A minibinder against a Rhodospirillaceae histidine kinase

The surface that this binder covers on its target, a histidine kinase from Rhodospirillaceae (possibly a single domain), is made of strands, loops and a helical stretch, where aromatic side chains lie among basic and polar ones. All structures and effects on binding described here come from computational prediction, not from experiment.

Target: MIKRRSFLILSTVILLFGSLGGARAEEFGTRDDAKAMVEKAATFLKAQGKEKALAEFSNPKGQFIDRDLYIIAYSLDGIRLSHPYNPKLVGKTVTDVTDFDGKQYGLEIIQTAKTKGTGWVDYKFTDPVTKKMADKSLYVQKVDDTILGCGIYKR

Starting binder: SEMMESFAEMLEKIINGETTVEEGSEKFAEKFGLDKKEAKLKAMIYAGIYEQMGPKALEEALKELEEEAKKYQ

Structure prediction before any mutation:
């Protein structure tokens, strides 16, 4: 005899784990696009100054929004300095965040930029278009006391 | 549904820093007899929607999930 609680759990489990929202096909940024976006952002930062650049990176209708690409800035000690879609994340530490597999990708972003100047950081993250966990690659570049990043999903 | 309400409550706690993804998803999985890895995955997906797209996008995504659940009633 199936208990009432067990029946409800089984049904809801299937719905929560069996079907996540529909995928939408959109034109997506490539690794070259992400790198070019970071280089554009670095030039803007050097030319216009940090305050103006951070405001522009945080503008959801700004020049650093292209399809699924956007710029995120971090301090050298791992504080998020900008976000175009979620201003509540600004000022929060990223060095302790981990991905689904336990990778401390926030720390790796900071360390890669500080030790290598530029590089790619791979981790698992939510693809906002498909609403599924996906492989993401973030191109990072250190510019003076700021780290710039732009990510793409391996679709 | 009770599971959907509990899931949304867990996400709110994660977002507010009242629990972690690990701790919150484990309690959710134990309450409903779910696989812990799958519960963690779902929690991280929806917390990631909030992180990337903000609170309105999360609300819309949760409504879509609930509407999809109604198709199986």
């Amino acid at each position: 005899m199936i208990k009432r609680r067990s029946f409800l759990i089984l049904s809801t489990v299937i719905l929560l784990f069996g079907s996540l929202g529909g995928a939408r096909a959109e034109e997506f940024g490539t690794r070259d696009d992400a790198k070019a976006m970071v280089e554009k952002a670095a030039t803007f930062l050097k030319a216009q100054g940090k305050e103006k650049a951070l405001a522009e990176f945080s503008n959801p209708k700004g020049q650093f929004i292209d399809r699924d690409l956007y710029i995120i800035a971090y301090s050298l000690d791992g504080i998020r300095l900008s976000h175009p879609y979620n201003p509540k994340l600004v000022g929060k530490t990223v060095t302790d965040v981990t991905d689904f597999d336990g990778k401390q990708y926030g720390l790796e972003i900071i360390q890669t930029a500080k030790t290598k100047g530029t590089g790619w950081v791979d981790y698992k993250f939510t693809d906002p278009v498909t609403k599924k966990m996906a492989d993401k690659s973030l191109y990072v570049q250190k510019v003076d006391d700021t780290i710039l990043g732009c990510g793409i999903y391996k679709r | 549904s009770e599971m959907m309400e509990s899931f949304a409550e867990m996400l709110e706690k994660i977002i507010n820093g009242e629990t972690t993804v690990e701790e919150g998803s484990e309690k959710f999985a134990e309450k409903f007899g779910l696989d812990k890895k799958e519960a963690k995955l779902k929690a991280m997906i929806y917390a990631g929607i909030y992180e990337q797209m903000g609170p309105k996008a999360l609300e819309e995504a949760l409504k879509e999930l609930e509407e999809e659940a109604k198709k199986y009633q």

The 73-residue binder presents mainly its third helix. Its Lys37, Lys40, Leu41 and Met44 gather around target Phe100, while its Glu51 and Gln52 flank target Phe125. Every mutation is in the binder, and each design is compared with its parent, the best design up to that point.

Carrying Lys40→Leu and Ile45→Tyr, the binder is predicted to bind far worse than the parent. Lys40 originally rests against target Phe100, and Ile45 touches target Lys132 and makes a backbone hydrogen bond to target Thr126. The variant cannot be placed reliably. A bulky tyrosine may crowd the interface, although either mutation could be responsible.

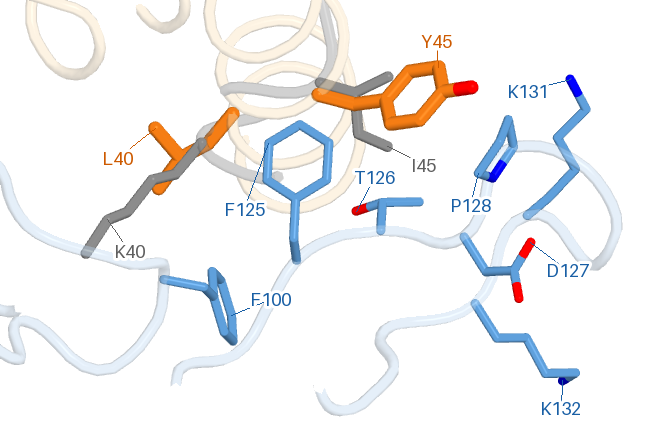
Ile45→Tyr and Lys40→Leu near target Phe100, Thr126 and Lys132, with old side chains gray, new ones orange and target residues blue. Each close-up shows one of several predicted models, with close polar atoms joined by dashes; the discussion ignores those that don't recur across predictions.

Introduced together, Ile14→Val and Ala69→Ile are neutral for predicted binding. These positions, in the first and fourth helices, make no lasting contact with the target before or after, and the parent stays.

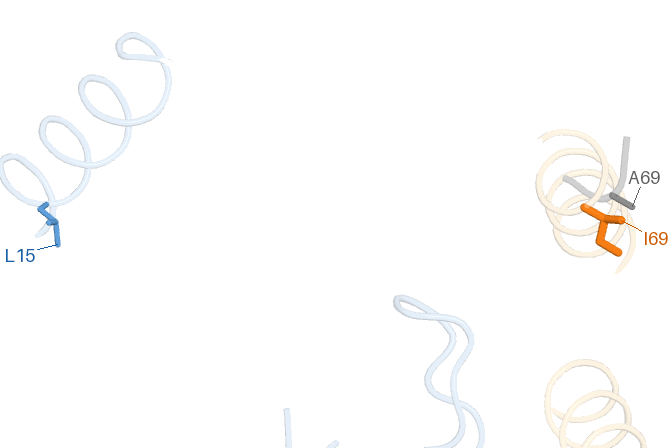
Ala69→Ile, shown with target Leu15.

The variant with Tyr50→Trp and Glu51→Asp has a computed affinity similar to the parent's. In the third helix, Trp50 keeps the backbone hydrogen bond to target Asn86 and leans on the target's Asn86, Lys88 and Leu89. The shorter Asp51 loses the salt bridge to target Arg80 but adds a backbone hydrogen bond to Asn86. Gains and losses may cancel, and neither mutation is kept.

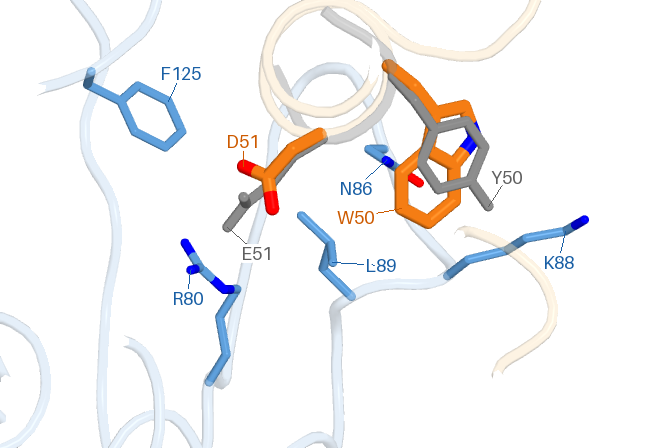
Glu51→Asp and Tyr50→Trp beside target Arg80, Asn86, Lys88 and Leu89.

Introduce Gly17→Asp and Glu22→Asp, and what you get is an improvement in predicted binding. Loop residue Gly17 has no steady partner, whereas Asp17 forms a salt bridge with target Lys92. Position 22, in the second helix, stays out of contact. The new charge pair is the likelier cause, though it is not tested alone. This design becomes the parent.

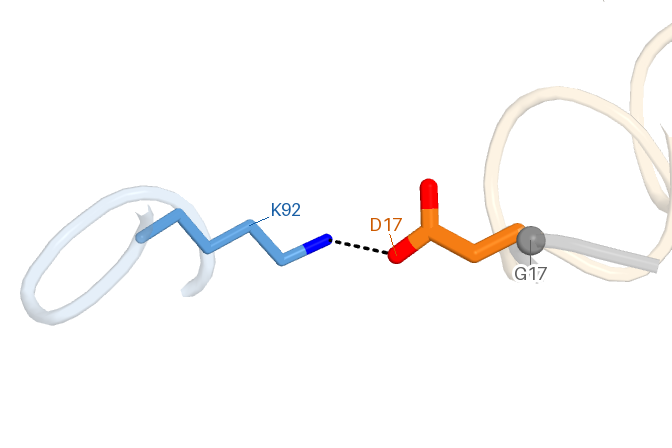
Gly17→Asp and target Lys92.

With Ile14→Val and Glu51→Asp, the binder is expected to bind like the parent. Val14 has no steady target contact. Asp51 again gives up the bridge to target Arg80 while retaining the backbone hydrogen bond to target His83 and contact with target Leu89 and Phe125. That bridge seems dispensable here, and the parent is unchanged.

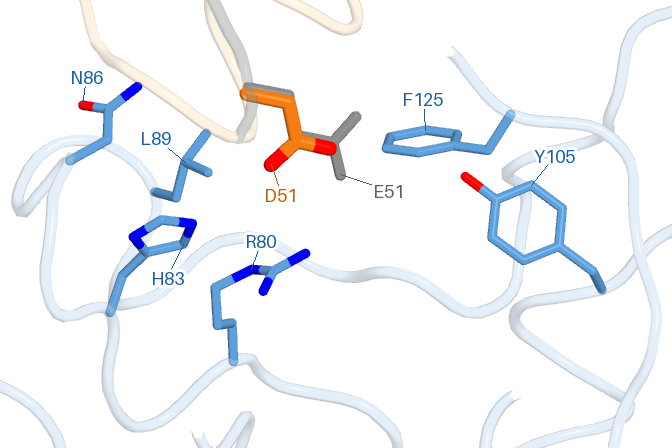
Glu51→Asp among target Arg80, His83, Leu89 and Phe125.

As a group, Glu38→Asp, Tyr46→Ile, Glu51→Asp and Ala69→Met are an improvement for modelled binding. Only position 51 steadily contacts the target, and this time aspartate preserves the Arg80 salt bridge. Binder Ile15 gains a backbone hydrogen bond to target Lys92, while binder Ile45 and Ala61 lose their packing against target Lys132 and Lys131, respectively. The binder may be settling differently, but no single mutation can take the credit. All four are carried forward.

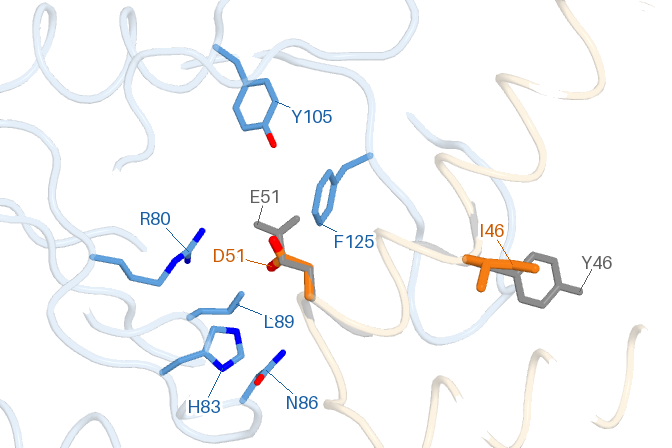
Glu51→Asp and Tyr46→Ile, with target Arg80, His83 and Phe125.

For the variant with Leu41→Phe and Asp51→Leu, predicted affinity is far lower than the parent's. Leu41 normally fits against target Phe100 and Met133, and Asp51 pairs with target Arg80. No dependable binding arrangement emerges. The larger ring may not fit, or a hydrocarbon side chain may be unwelcome beside the arginine.

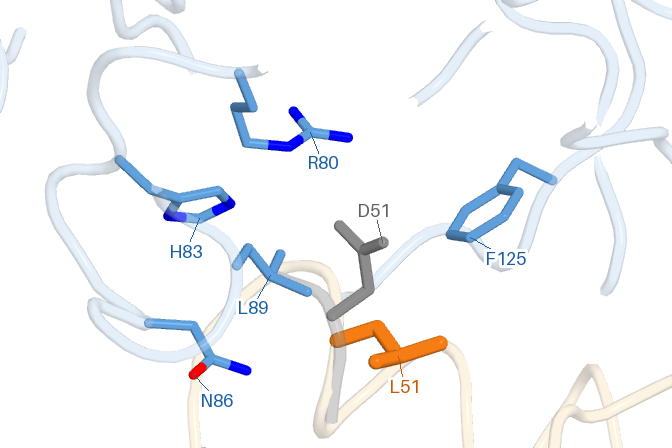
Asp51→Leu beside target Arg80, His83 and Phe125.

Make the mutations Ile15→Ala and Pro55→Trp, and the result is a steep decline in computed binding. In the parent, Ile15 bonds through the backbone to target Lys92 and Pro55 grazes target Asn86. The variant's position on the target is uncertain. Alanine could make the same backbone bond, so weakened packing within the binder, or tryptophan's bulk early in the fourth helix, is a more plausible explanation.

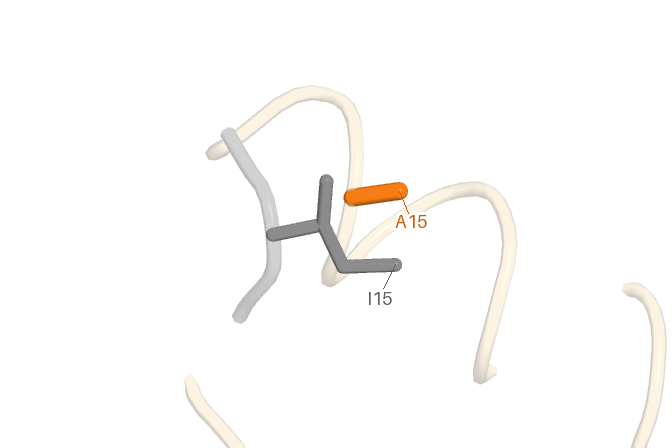
Ile15→Ala, with no target residue near enough to draw.

Bearing Lys37→Ala and Gln52→Asp, the binder is predicted to bind much more weakly than the parent. Lys37 lies against target Phe100. Gln52 sits against target Phe125 and Pro128 and hydrogen bonds to the target's Thr126 backbone and Tyr153. No convincing complex is found. Aspartate is shorter and lacks glutamine's hydrogen bond donor, which could undo this network, while alanine offers Phe100 less surface.

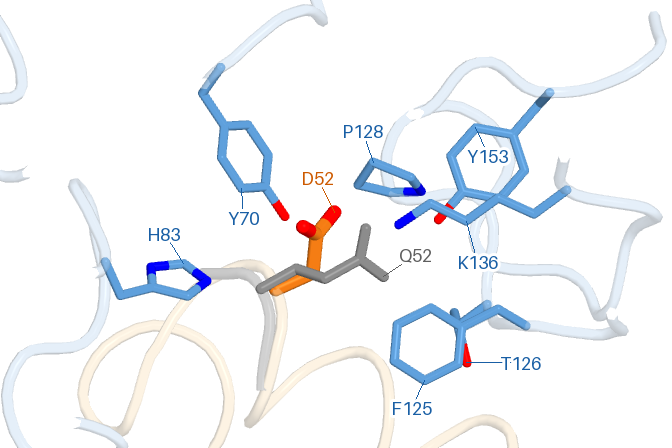
Gln52→Asp laid onto the parent's pose, near target Phe125, Thr126, Pro128 and Tyr153.

Placed in this binder, Ile15→Asp and Asp51→Lys are a major setback for predicted binding. The parent's links from these positions to target Lys92 and Arg80 give way to an unresolved interface. Lysine would face a like charge at Arg80, and aspartate replaces a hydrophobic residue that may support the binder's fold.

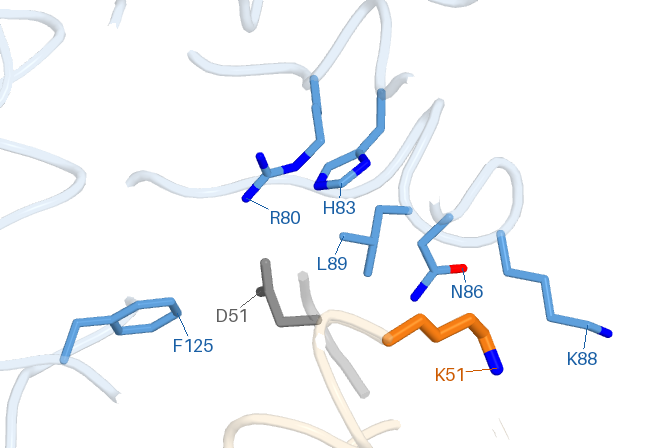
Asp51→Lys laid onto the parent's pose, near target Arg80, His83 and Phe125.

The variant with Ile14→Val and Ala47→Leu has a far higher computed affinity than the parent. The contacts do not explain this: neither position steadily touches the target, and binder Asp51 even loses contact with target Leu89. Since Val14 appears in two earlier neutral designs, Leu47 is the likelier contributor, perhaps by bracing the third helix within the binder. Both mutations pass into the new parent.

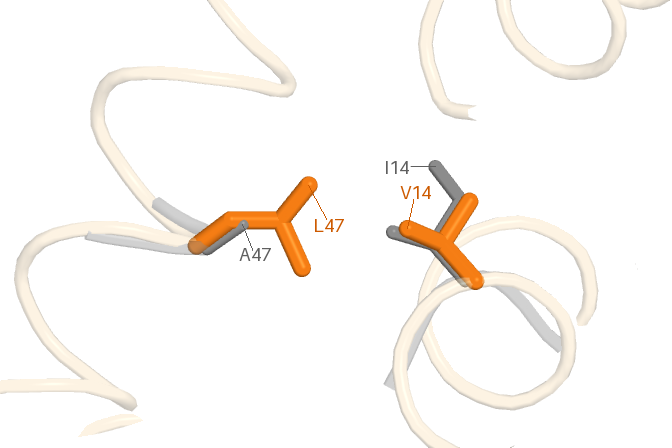
Ile14→Val and Ala47→Leu, with the old binder laid onto the new pose and no target residue near enough to draw.

Introduce Ile15→Leu and Asp51→Glu, and predicted binding declines. Glu51 keeps the bridge to target Arg80 and regains contact with target Leu89, but Leu15 only brushes target Lys92, without the backbone hydrogen bond. The contacts therefore point toward position 15, where side-chain shape may influence how the backbone sits. The parent is retained.

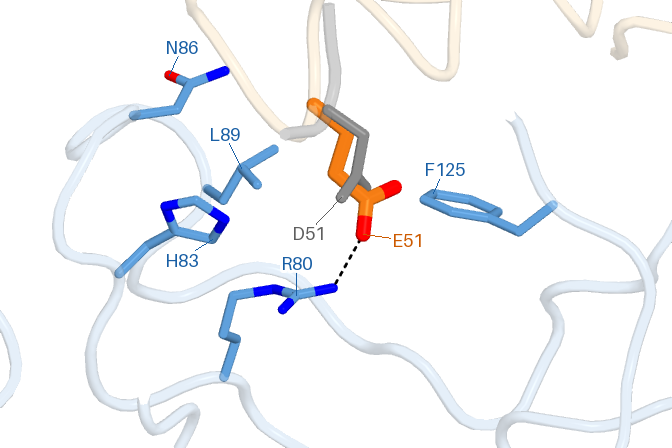
Asp51→Glu beside target Arg80, Leu89 and Phe125.

Carrying Glu64→Tyr and Glu68→Ser in its fourth helix, the binder is expected to bind worse than the parent. Glu64 forms a salt bridge with target Lys131, whereas Tyr64 merely skims target Leu10. Position 68 has no steady partner in either form. Binder Asp51 recovers contact with target Leu89, but the lost charge pair probably matters more.

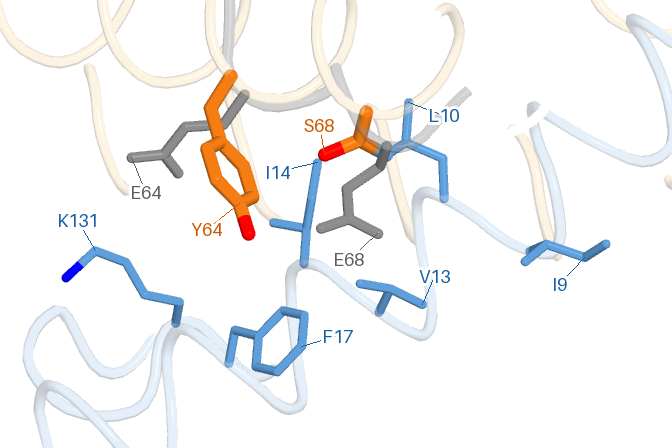
Glu64→Tyr and Glu68→Ser, with target Leu10 and Lys131.

Introduced together, Lys37→Glu, Tyr50→Phe, Asp51→Lys and Gln52→Leu are a severe setback for modelled binding. In the parent these third-helix residues engage the target's Phe100, Asn86, Arg80 and Thr126, respectively, and the variant finds no well-defined seat. Lysine again confronts Arg80, and leucine cannot supply glutamine's side-chain hydrogen bonds, but the individual effects cannot be separated.

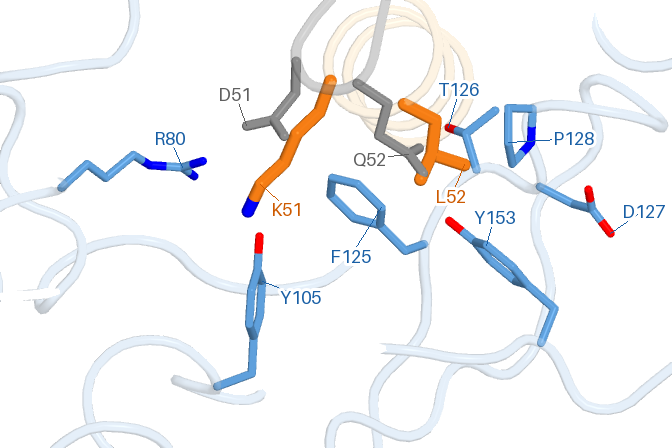
Gln52→Leu and Asp51→Lys laid onto the parent's pose, near target Arg80, Phe125, Thr126 and Tyr153.

With Lys40→Glu and Gly48→Leu, predicted affinity is far below the parent's. Lys40 lies against target Phe100 and hydrogen bonds to its backbone, while Gly48 just reaches target Phe125 and Thr126. The variant has no reliable placement. Glutamate cannot donate a hydrogen bond as lysine does, and leucine may obstruct the close approach that glycine allows.

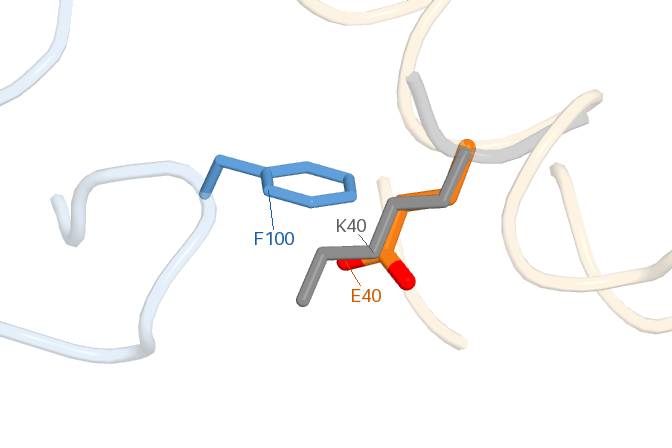
Lys40→Glu laid onto the parent's pose, beside target Phe100.

Bring in Ile46→Val and Asp51→Gln, and what follows is a decline in computed binding. Position 46 remains out of contact. Gln51 keeps the backbone hydrogen bond to target His83 and touches target Leu89 and Phe125, but cannot form a salt bridge with target Arg80. Since earlier aspartate designs tolerate losing that bridge, the missing negative charge itself may matter, as may the smaller Val46.

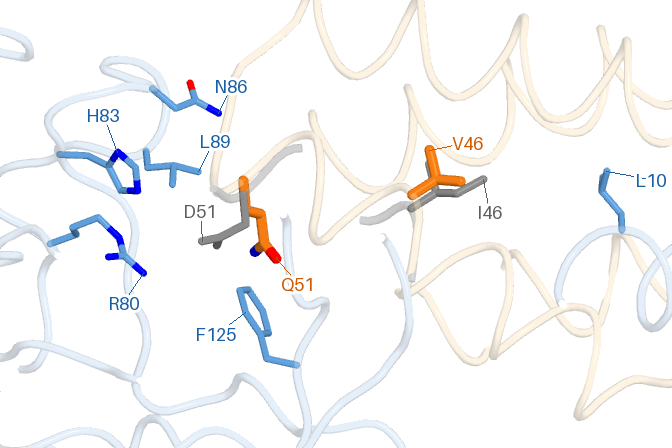
Asp51→Gln and Ile46→Val, with target Arg80, His83, Leu89 and Phe125.

The best design overall is the one that introduces Ala47→Leu with Ile14→Val. It also inherits Gly17→Asp, Glu22→Asp, Glu38→Asp, Tyr46→Ile, Glu51→Asp and Ala69→Met. Its interface is modelled with confidence, and it is predicted to bind far better than the starting binder.

Final binder: SEMMESFAEMLEKVINDETTVDEGSEKFAEKFGLDKKDAKLKAMIILGIYDQMGPKALEEALKELEEEMKKYQ

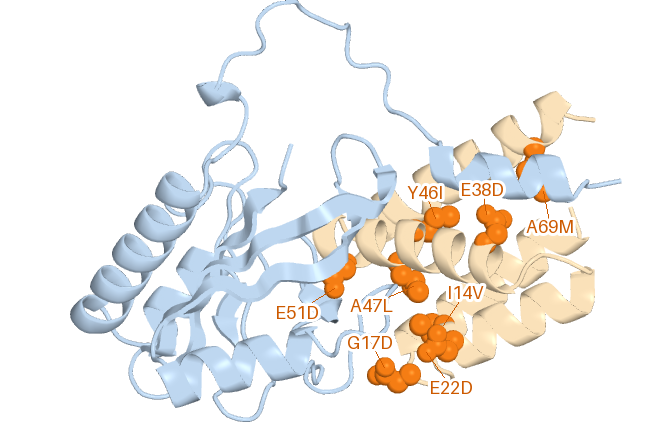
The whole final complex, with the target pale blue, the binder pale orange and side chains that differ from the start as orange spheres.

On this target, the predictions favor a helix that covers Phe100 with the binder's Leu41, Met44 and the long side chains of Lys37 and Lys40, and runs along the target's Thr126 with Ile45, a small Gly48 and Ile49. They favor glutamine at binder position 52, bonding to the target's Thr126 and Tyr153, an aromatic residue at 50 beside its Asn86, and an acid at 51 facing its Arg80. Acids at binder positions 17 and 64 suit target Lys92 and Lys131. The preferred design also keeps Ile15 and places leucine at 47, perhaps for internal support.

The predictions disfavor neutral or positive side chains at binder position 51, added bulk at 41, 45, 48 or 55, and replacement of Ile15, Lys37, Lys40, Gln52 or Glu64. Because every design combines mutations, these preferences are inferences from groups of changes.